The target is a DUF1829 domain-containing protein from Bifidobacterium.

Target sequence: MEGAQFRGKSGLLCRYDFVLPFTSKQTERFCTSITRPSQRLISSTLFSWEDTQTARKTPSELVVFLNDSDRRIDNQLITALEKYNAYPIKWSEREFKENLYKLAS

Starting binder: SRQMEELRALRNLMQNYARFPESQPDLADPLLAVILVQGEIAGMPPDFLETVRRIRAARSLEEKKRLFAELERRYREFAERVAAAEAAAN

Predicted starting complex, target first:
């Protein structure tokens, strides 16, 4: 299967790179990546996530990979994701234990 | 059982990885790191864990695919042994 698509409340298709199923320890986690993080892309990602969540009945979380290989990521973008209960993972920090445990069961 | 639940989670991660070498290679390595951690949690044998490390180190997509096919075989063999052992324990 090539990614995951969900029809949001708006009727638009919302795309995610993959979905990790719920386990006894973790909720279902929708995972997506932003290759060139910007305020515009963060806002678009959060809108799509809100649209998806509203259409679903089960608890779920969003995990957002942020490519920081070219530029440092503005902390305002990290804060925005966290305020909407998304879990940001900077690419450079992908192997930190807490990030690996978020993705492992 | 708990171990079967951890094996299911590992299988899901491996299935997600199988899709990334062709569409989004930049995400493939983080998934391999997670597969390594989940393999440890599920109690996978050392040769499975070493195969994951070899996939991470491989320089070509063809070698990554070959090693991943080996990884899938090792997963299946171990998961079948666990399922049989759990059935026999009852």
């Amino acid at each position: 299967m090539e990614g995951a698509q969900f029809r949001g409340k708006s009727g638009l298709l919302c795309r995610y790179d993959f979905v990790l199923p719920f386990t006894s320890k973790q909720t279902e986690r929708f995972c997506t990546s932003i290759t060139r993080p910007s305020q515009r892309l963060i806002s678009s990602t959060l809108f799509s996530w809100e649209d998806t969540q509203t259409a679903r009945k089960t608890p779920s979380e969003l995990v957002v990979f942020l490519n920081d290989s070219d530029r440092r990521i503005d902390n305002q973008l990290i804060t925005a994701l966290e305020k909407y209960n998304a879990y940001p993972i900077k690419w450079s920090e992908r192997e930190f234990k807490e990030n690996l445990y978020k993705l492992a069961s | 059982s708990r171990q079967m639940e951890e094996l299911r989670a590992l299988r899901n991660l491996m299935q997600n990885y199988a899709r990334f070498p062709e569409s989004q290679p930049d995400l493939a390595d983080p998934l391999l790191a997670v597969i390594l951690v989940q393999g440890e949690i599920a109690g996978m044998p050392p040769d499975f864990l070493e195969t994951v490390r070899r996939i991470r180190a491989a320089r070509s997509l063809e070698e990554k695919k070959r090693l991943f096919a080996e990884l899938e075989r090792r997963y299946r063999e171990f998961a079948e042994r666990v399922a049989a052992a759990e059935a026999a324990a009852n």

Every structure and binding effect here is computed, not measured.

## Mutant 1: Ile41 and Val82

The starting binder is the current lead, and it has no reliable pose from which to read contacts. True or false: changing its isoleucine 41 to proline and valine 82 to alanine would favor binding?

Result: False; the pair is predicted to disfavor binding. Proline lacks a backbone NH for hydrogen bonding, so it may disrupt the binder's second helix.

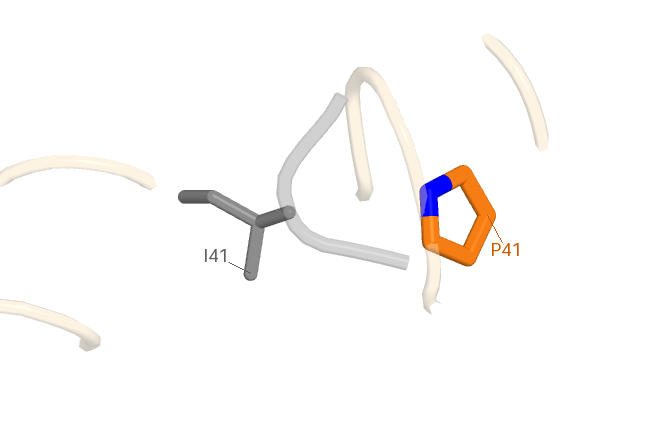
Isoleucine 41 to proline, with the old binder laid onto the new pose: old side chains are gray, new ones orange and target residues blue, though none is near enough here. Each close-up shows one of several predicted models, with close polar atoms joined by dashes; the text counts only contacts that most of the models share.

## Mutant 2: Asn12 and Leu27

How would you describe the impact of asparagine 12 to tyrosine with leucine 27 to phenylalanine?

Result: Negative, according to the prediction. The added rings yield no dependable pose, leaving the cause unclear.

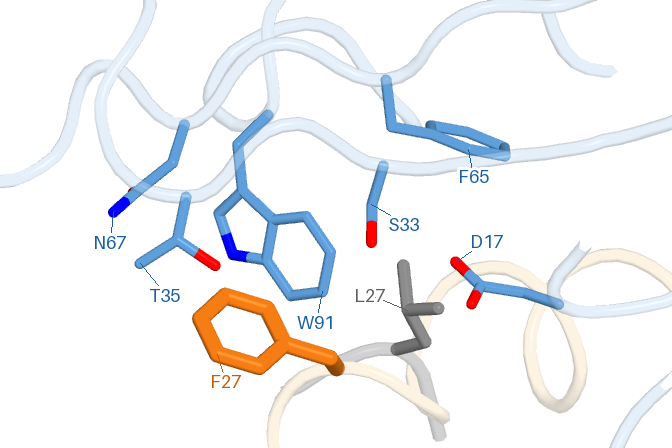
Leucine 27 to phenylalanine, with target residues including Asp17, Phe65 and Trp91.

## Mutant 3: Ala33 and Val34

Is alanine 33 to lysine with valine 34 to phenylalanine favorable or unfavorable for binding?

Result: Unfavorable, as modelled. Two bulkier neighbors might crowd the second helix's surface, but the pose remains too uncertain to tell.

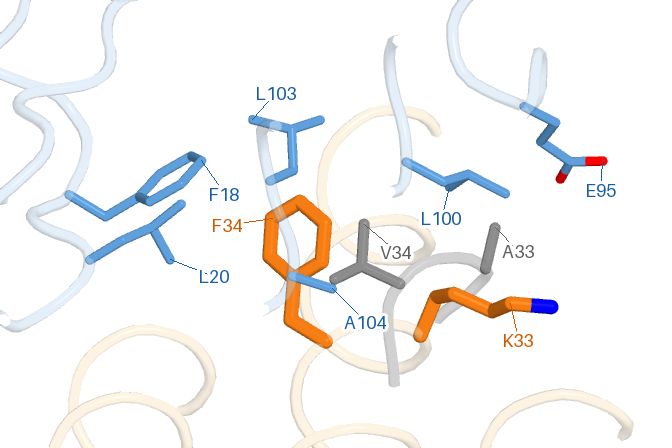
Valine 34 to phenylalanine and alanine 33 to lysine, with target residues including Glu95, Leu100 and Leu103.

## Mutant 4: Asn16 and Gln38

What's the verdict on asparagine 16 to isoleucine with glutamine 38 to leucine?

Result: Unfavorable, with weaker predicted binding. Both edits trade a hydrogen-bonding amide for hydrocarbon, and the binder still finds no clear site.

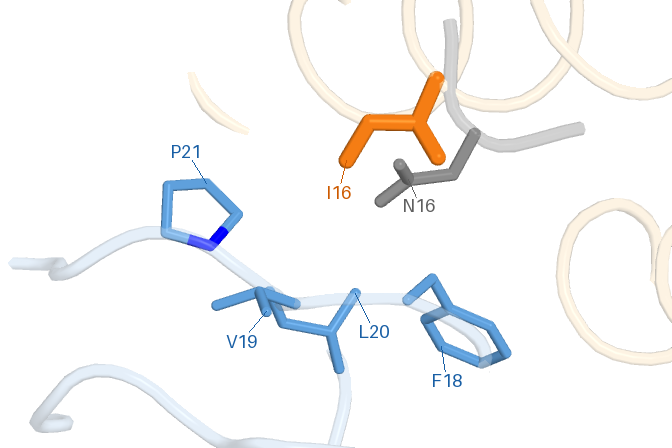
Asparagine 16 to isoleucine, with target Phe18, Val19, Leu20 and Pro21.

## Mutant 5: Glu5 and Val34

Would glutamate 5 to lysine with valine 34 to alanine tighten or loosen the grip on the target?

Result: Loosen it, the prediction says. Without a settled pose, either the reversed charge or the lost hydrophobic bulk could be responsible.

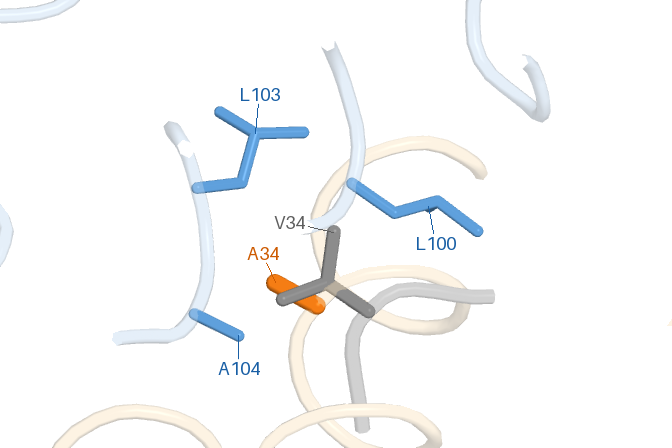
Valine 34 to alanine, with target Leu100, Leu103 and Ala104.

## Mutant 6: Leu13 and Arg56

Does a mutant with leucine 13 to valine and arginine 56 to histidine gain or lose affinity against the current lead?

Result: It loses predicted affinity. No contacts can be trusted, but valine suits helices less than leucine, and histidine gives up most of arginine's charge.

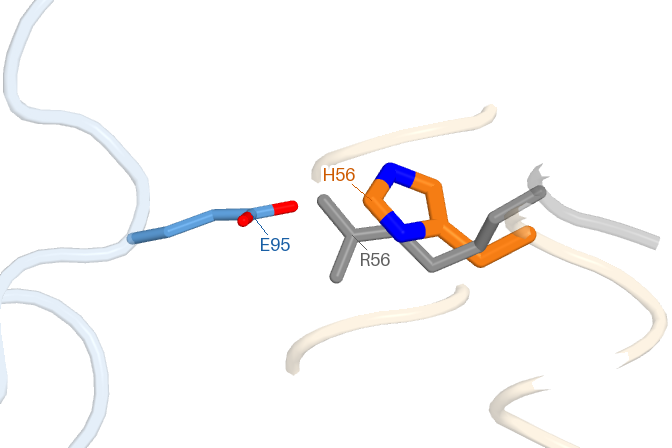
Arginine 56 to histidine, with target Glu95.

## Mutant 7: Leu13 and Asp26

True or false: leucine 13 to glycine with aspartate 26 to proline would favor binding?

Result: False; binding is expected to weaken. Both positions are helical, and glycine and proline can each destabilize a helix.

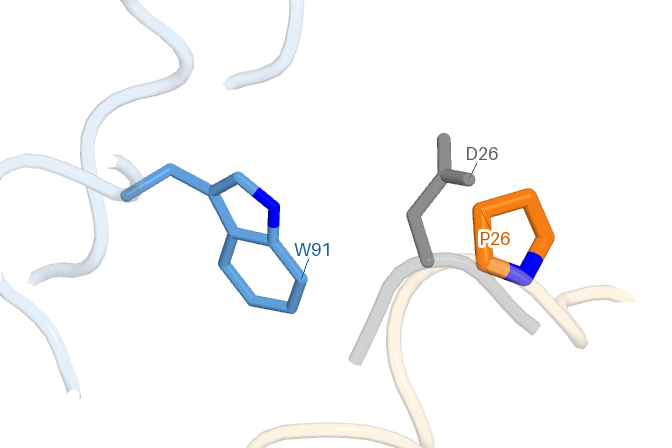
Aspartate 26 to proline, with target Trp91.

## Mutant 8: Glu5 and Asp26

What is the impact of glutamate 5 to leucine with aspartate 26 to tryptophan?

Result: Negligible, by the prediction. Replacing two acids with hydrophobic residues leaves the pose unresolved, and the starting binder remains the current lead.

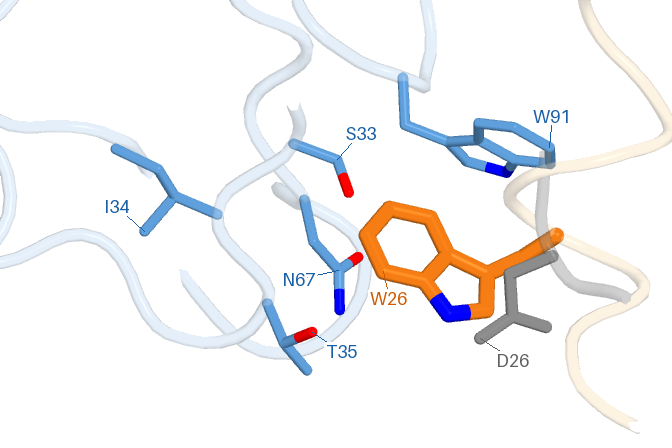
Aspartate 26 to tryptophan, with target residues including Ser33, Asn67 and Trp91.

## Mutant 9: Asn16

Is asparagine 16 to histidine, in the first helix, favorable or unfavorable?

Result: Unfavorable, as computed. Neither version docks convincingly, so contacts offer no explanation.

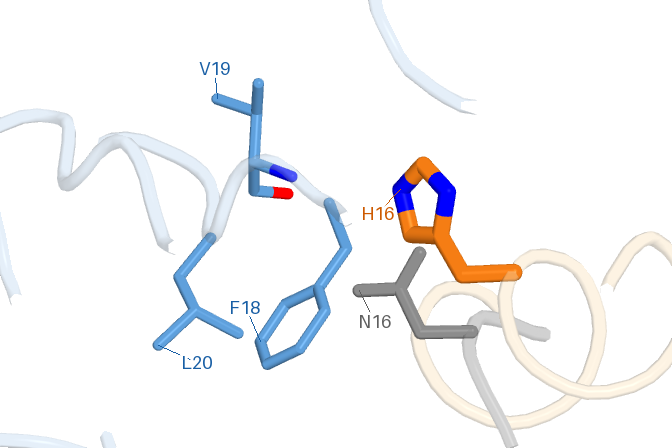
Asparagine 16 to histidine, with target Phe18, Val19 and Leu20.

## Mutant 10: Glu6

What's the verdict on glutamate 6 to isoleucine, near the start of that helix?

Result: Unfavorable; predicted binding weakens. The lost negative charge may matter, although the binder's placement is still uncertain.

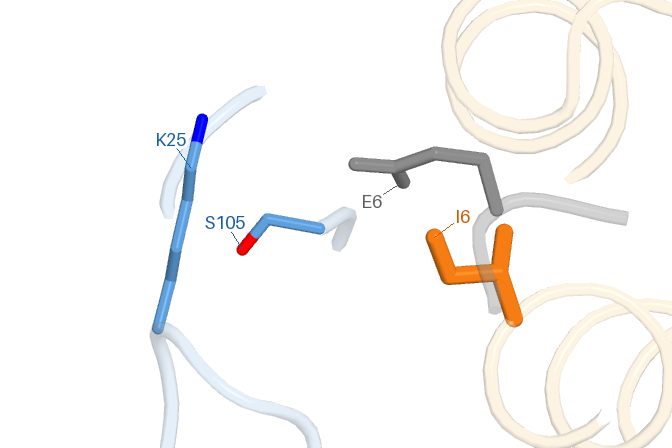
Glutamate 6 to isoleucine, with target Lys25 and Ser105.

## Mutant 11: Glu22 and Leu36

Would glutamate 22 to aspartate in the first helix, with leucine 36 to glutamate in the second, tighten or loosen the grip?

Result: Tighten it, in the prediction, and this mutant becomes the current lead. A credible pose appears, yet neither new residue consistently touches the target. The benefit may be indirect, and neither edit can claim it alone.

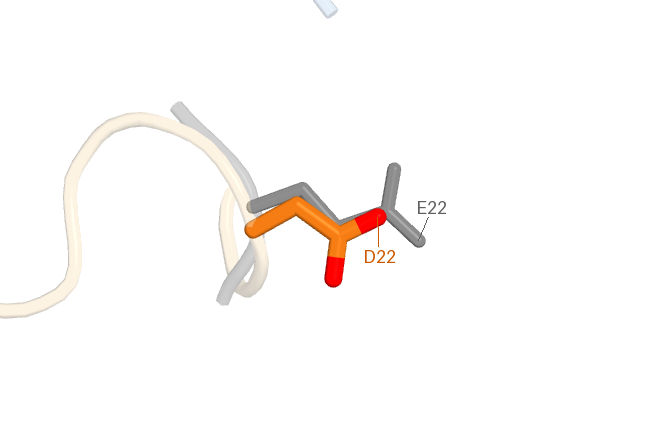
Glutamate 22 to aspartate, with no target residue near enough to draw.

## Mutant 12: Arg19

Binder Arg19 only grazes target Phe18. Does changing arginine 19 to tryptophan gain or lose affinity?

Result: It loses predicted affinity, and the pose becomes unreliable. A bulky ring may fit poorly at this edge of the interface.

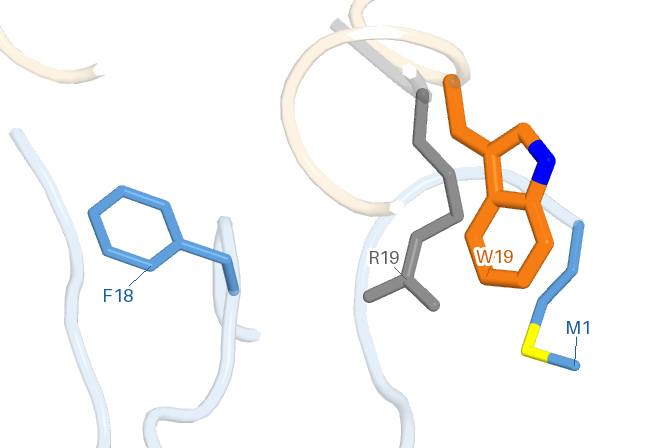
Arginine 19 to tryptophan, with target Met1 and Phe18.

## Mutant 13: Glu6 and Leu31

Binder Glu6 forms a salt bridge with target Lys25, and binder Leu31 rests against target Phe18. True or false: glutamate 6 to tyrosine with leucine 31 to tryptophan would favor binding?

Result: False; predicted binding is far worse, and the defined pose is lost. The broken charge pair, crowding at target Phe18, or both could explain it.

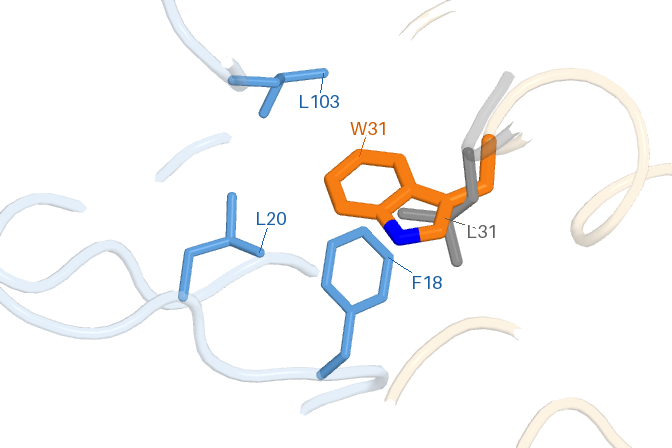
Leucine 31 to tryptophan, laid onto the earlier design's pose, with target Phe18, Leu20 and Leu103.

## Mutant 14: Arg56

From the binder's third helix, Arg56 makes a salt bridge to target Glu95. How would you describe the impact of arginine 56 to asparagine?

Result: Strongly negative, as modelled, with no trustworthy pose left. Asparagine is short and neutral, so this single edit suggests the salt bridge helps anchor the binder.

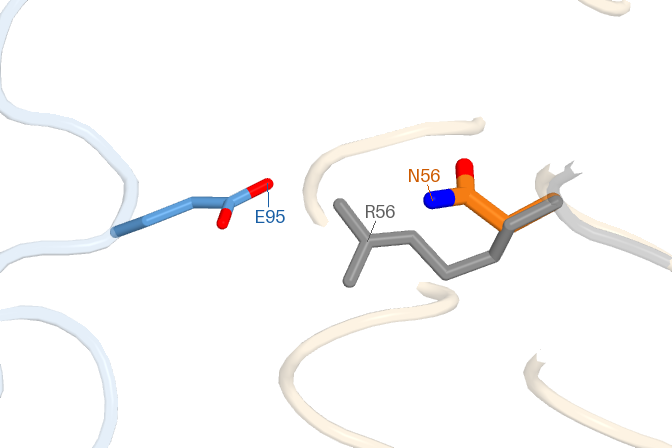
Arginine 56 to asparagine, laid onto the earlier design's pose, with target Glu95.

## Mutant 15: Pro30

Pro30, in the binder's second helix, lies against target Trp91 and Arg94. Is proline 30 to phenylalanine favorable or unfavorable?

Result: Favorable by a large predicted margin, making this the current lead. Phe30 keeps both partners and also reaches target Phe65, Leu100 and Leu103, probably filling a hydrophobic pocket that proline left partly empty.

The surrounding interface shifts too. Binder Leu27 now meets target Phe18 and binder Ile41 meets target Tyr101, while the losses include a salt bridge from binder Asp29 to target Arg94.

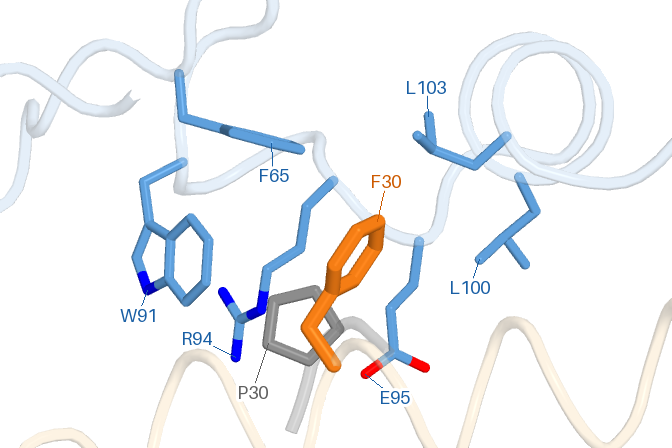
Proline 30 to phenylalanine, with target Phe65, Trp91, Arg94, Glu95, Leu100 and Leu103.

## Mutant 16: Leu13 and Pro21

Binder Leu13 brushes target Leu20 and Leu103, while binder Pro21 makes no lasting contact. What's the verdict on leucine 13 to tryptophan with proline 21 to asparagine?

Result: Unfavorable, with weaker computed binding. Trp13 presses against both leucines, and Asn21 stays free. However, the binder loses a hydrogen bond to target Ser24 and some packing against target Pro21 and Asp17, perhaps because the large ring displaces its first helix.

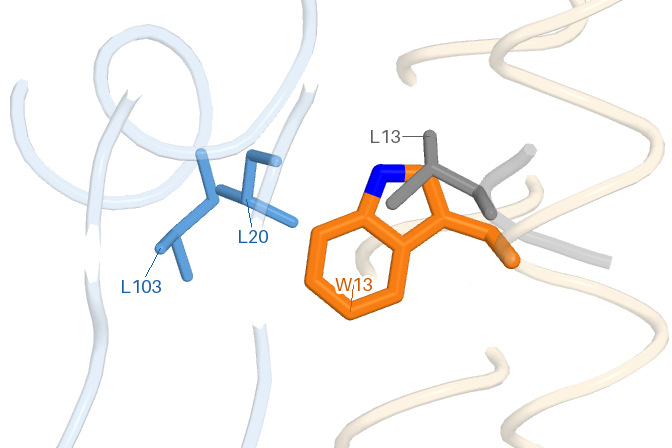
Leucine 13 to tryptophan, with target Leu20 and Leu103.

## Mutant 17: Lys65

Lys65, in the binder's fourth helix, has no regular partner on the target. Would lysine 65 to arginine tighten or loosen the grip?

Result: Neither, the prediction suggests, so the current lead stays. Arginine keeps the charge and likewise finds no partner.

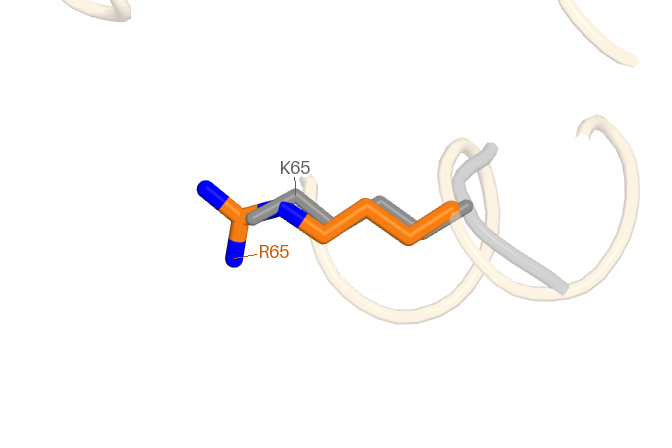
Lysine 65 to arginine, with no target residue near enough to draw.

## Mutant 18: Asn16 and Pro21

Binder Asn16 skims target Phe18, Val19 and Leu20, while binder Pro21 has no stable contact. Does asparagine 16 to histidine with proline 21 to glutamine gain or lose affinity?

Result: It gains predicted affinity and becomes the current lead. His16 sits against target Phe18 and hydrogen bonds to the backbone of target Val19, while Gln21 stays unengaged. Elsewhere, binder Glu5 picks up target Thr23, and binder Glu6 and Leu27 lose some contacts.

It is tempting to credit histidine, but that edit alone fared worse in the starting binder. It may need Gln21 or the pose established by the intervening edits.

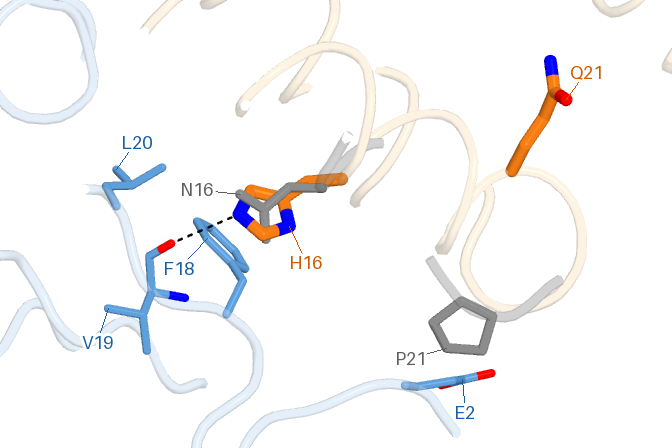
Asparagine 16 to histidine and proline 21 to glutamine, with target Glu2, Phe18, Val19 and Leu20.

## What this target wants

Mutant 18 is the best design overall, with a confidently modelled interface and far better predicted binding than the start. It carries the new residues His16, Gln21, Asp22, Phe30 and Glu36.

Final binder: SRQMEELRALRNLMQHYARFQDSQPDLADFLLAVIEVQGEIAGMPPDFLETVRRIRAARSLEEKKRLFAELERRYREFAERVAAAEAAAN

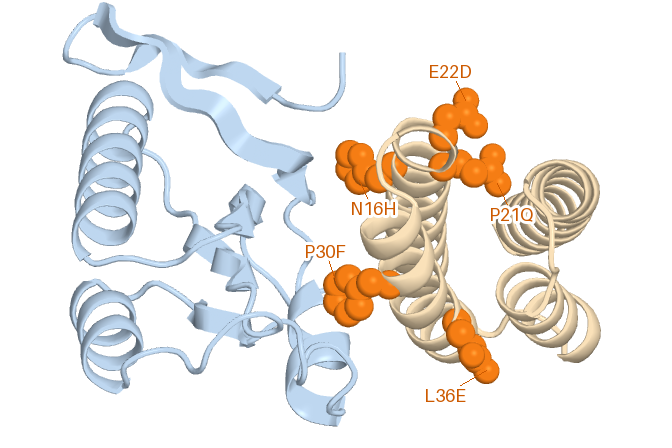
The whole final complex, with the target pale blue, the binder pale orange and side chains that differ from the start as orange spheres.

The predictions favor a hydrophobic center. The clearest gain comes from phenylalanine at binder position 30, nestled among target Phe65, Trp91, Arg94, Leu100 and Leu103. Along the same helix, the binder's aliphatic Val34, Val37 and Ile41 cover the target's helical Leu100, Tyr101 and Leu103. Target Phe18 is a second hub, gathering the rings and leucines of binder His16, Phe20, Leu27 and Leu31.

Around that center, they favor matched polar groups, above all a long, positive side chain at binder position 56 facing target Glu95. Binder Glu5, Ser23 and Gln38 add hydrogen bonds to target Ser24, Glu2 and the Ser105 backbone, respectively. Binder Asp22 and Glu36 are worth keeping together, although contacts do not explain their benefit.

The predictions argue against losing binder Arg56 or Glu6, and against tryptophan at position 19. More tentatively, because those edits came in pairs, they favor keeping leucine at binder positions 13 and 31 and avoiding new prolines or glycines in the helices. Extra bulk seems to pay off only where the target has room for it.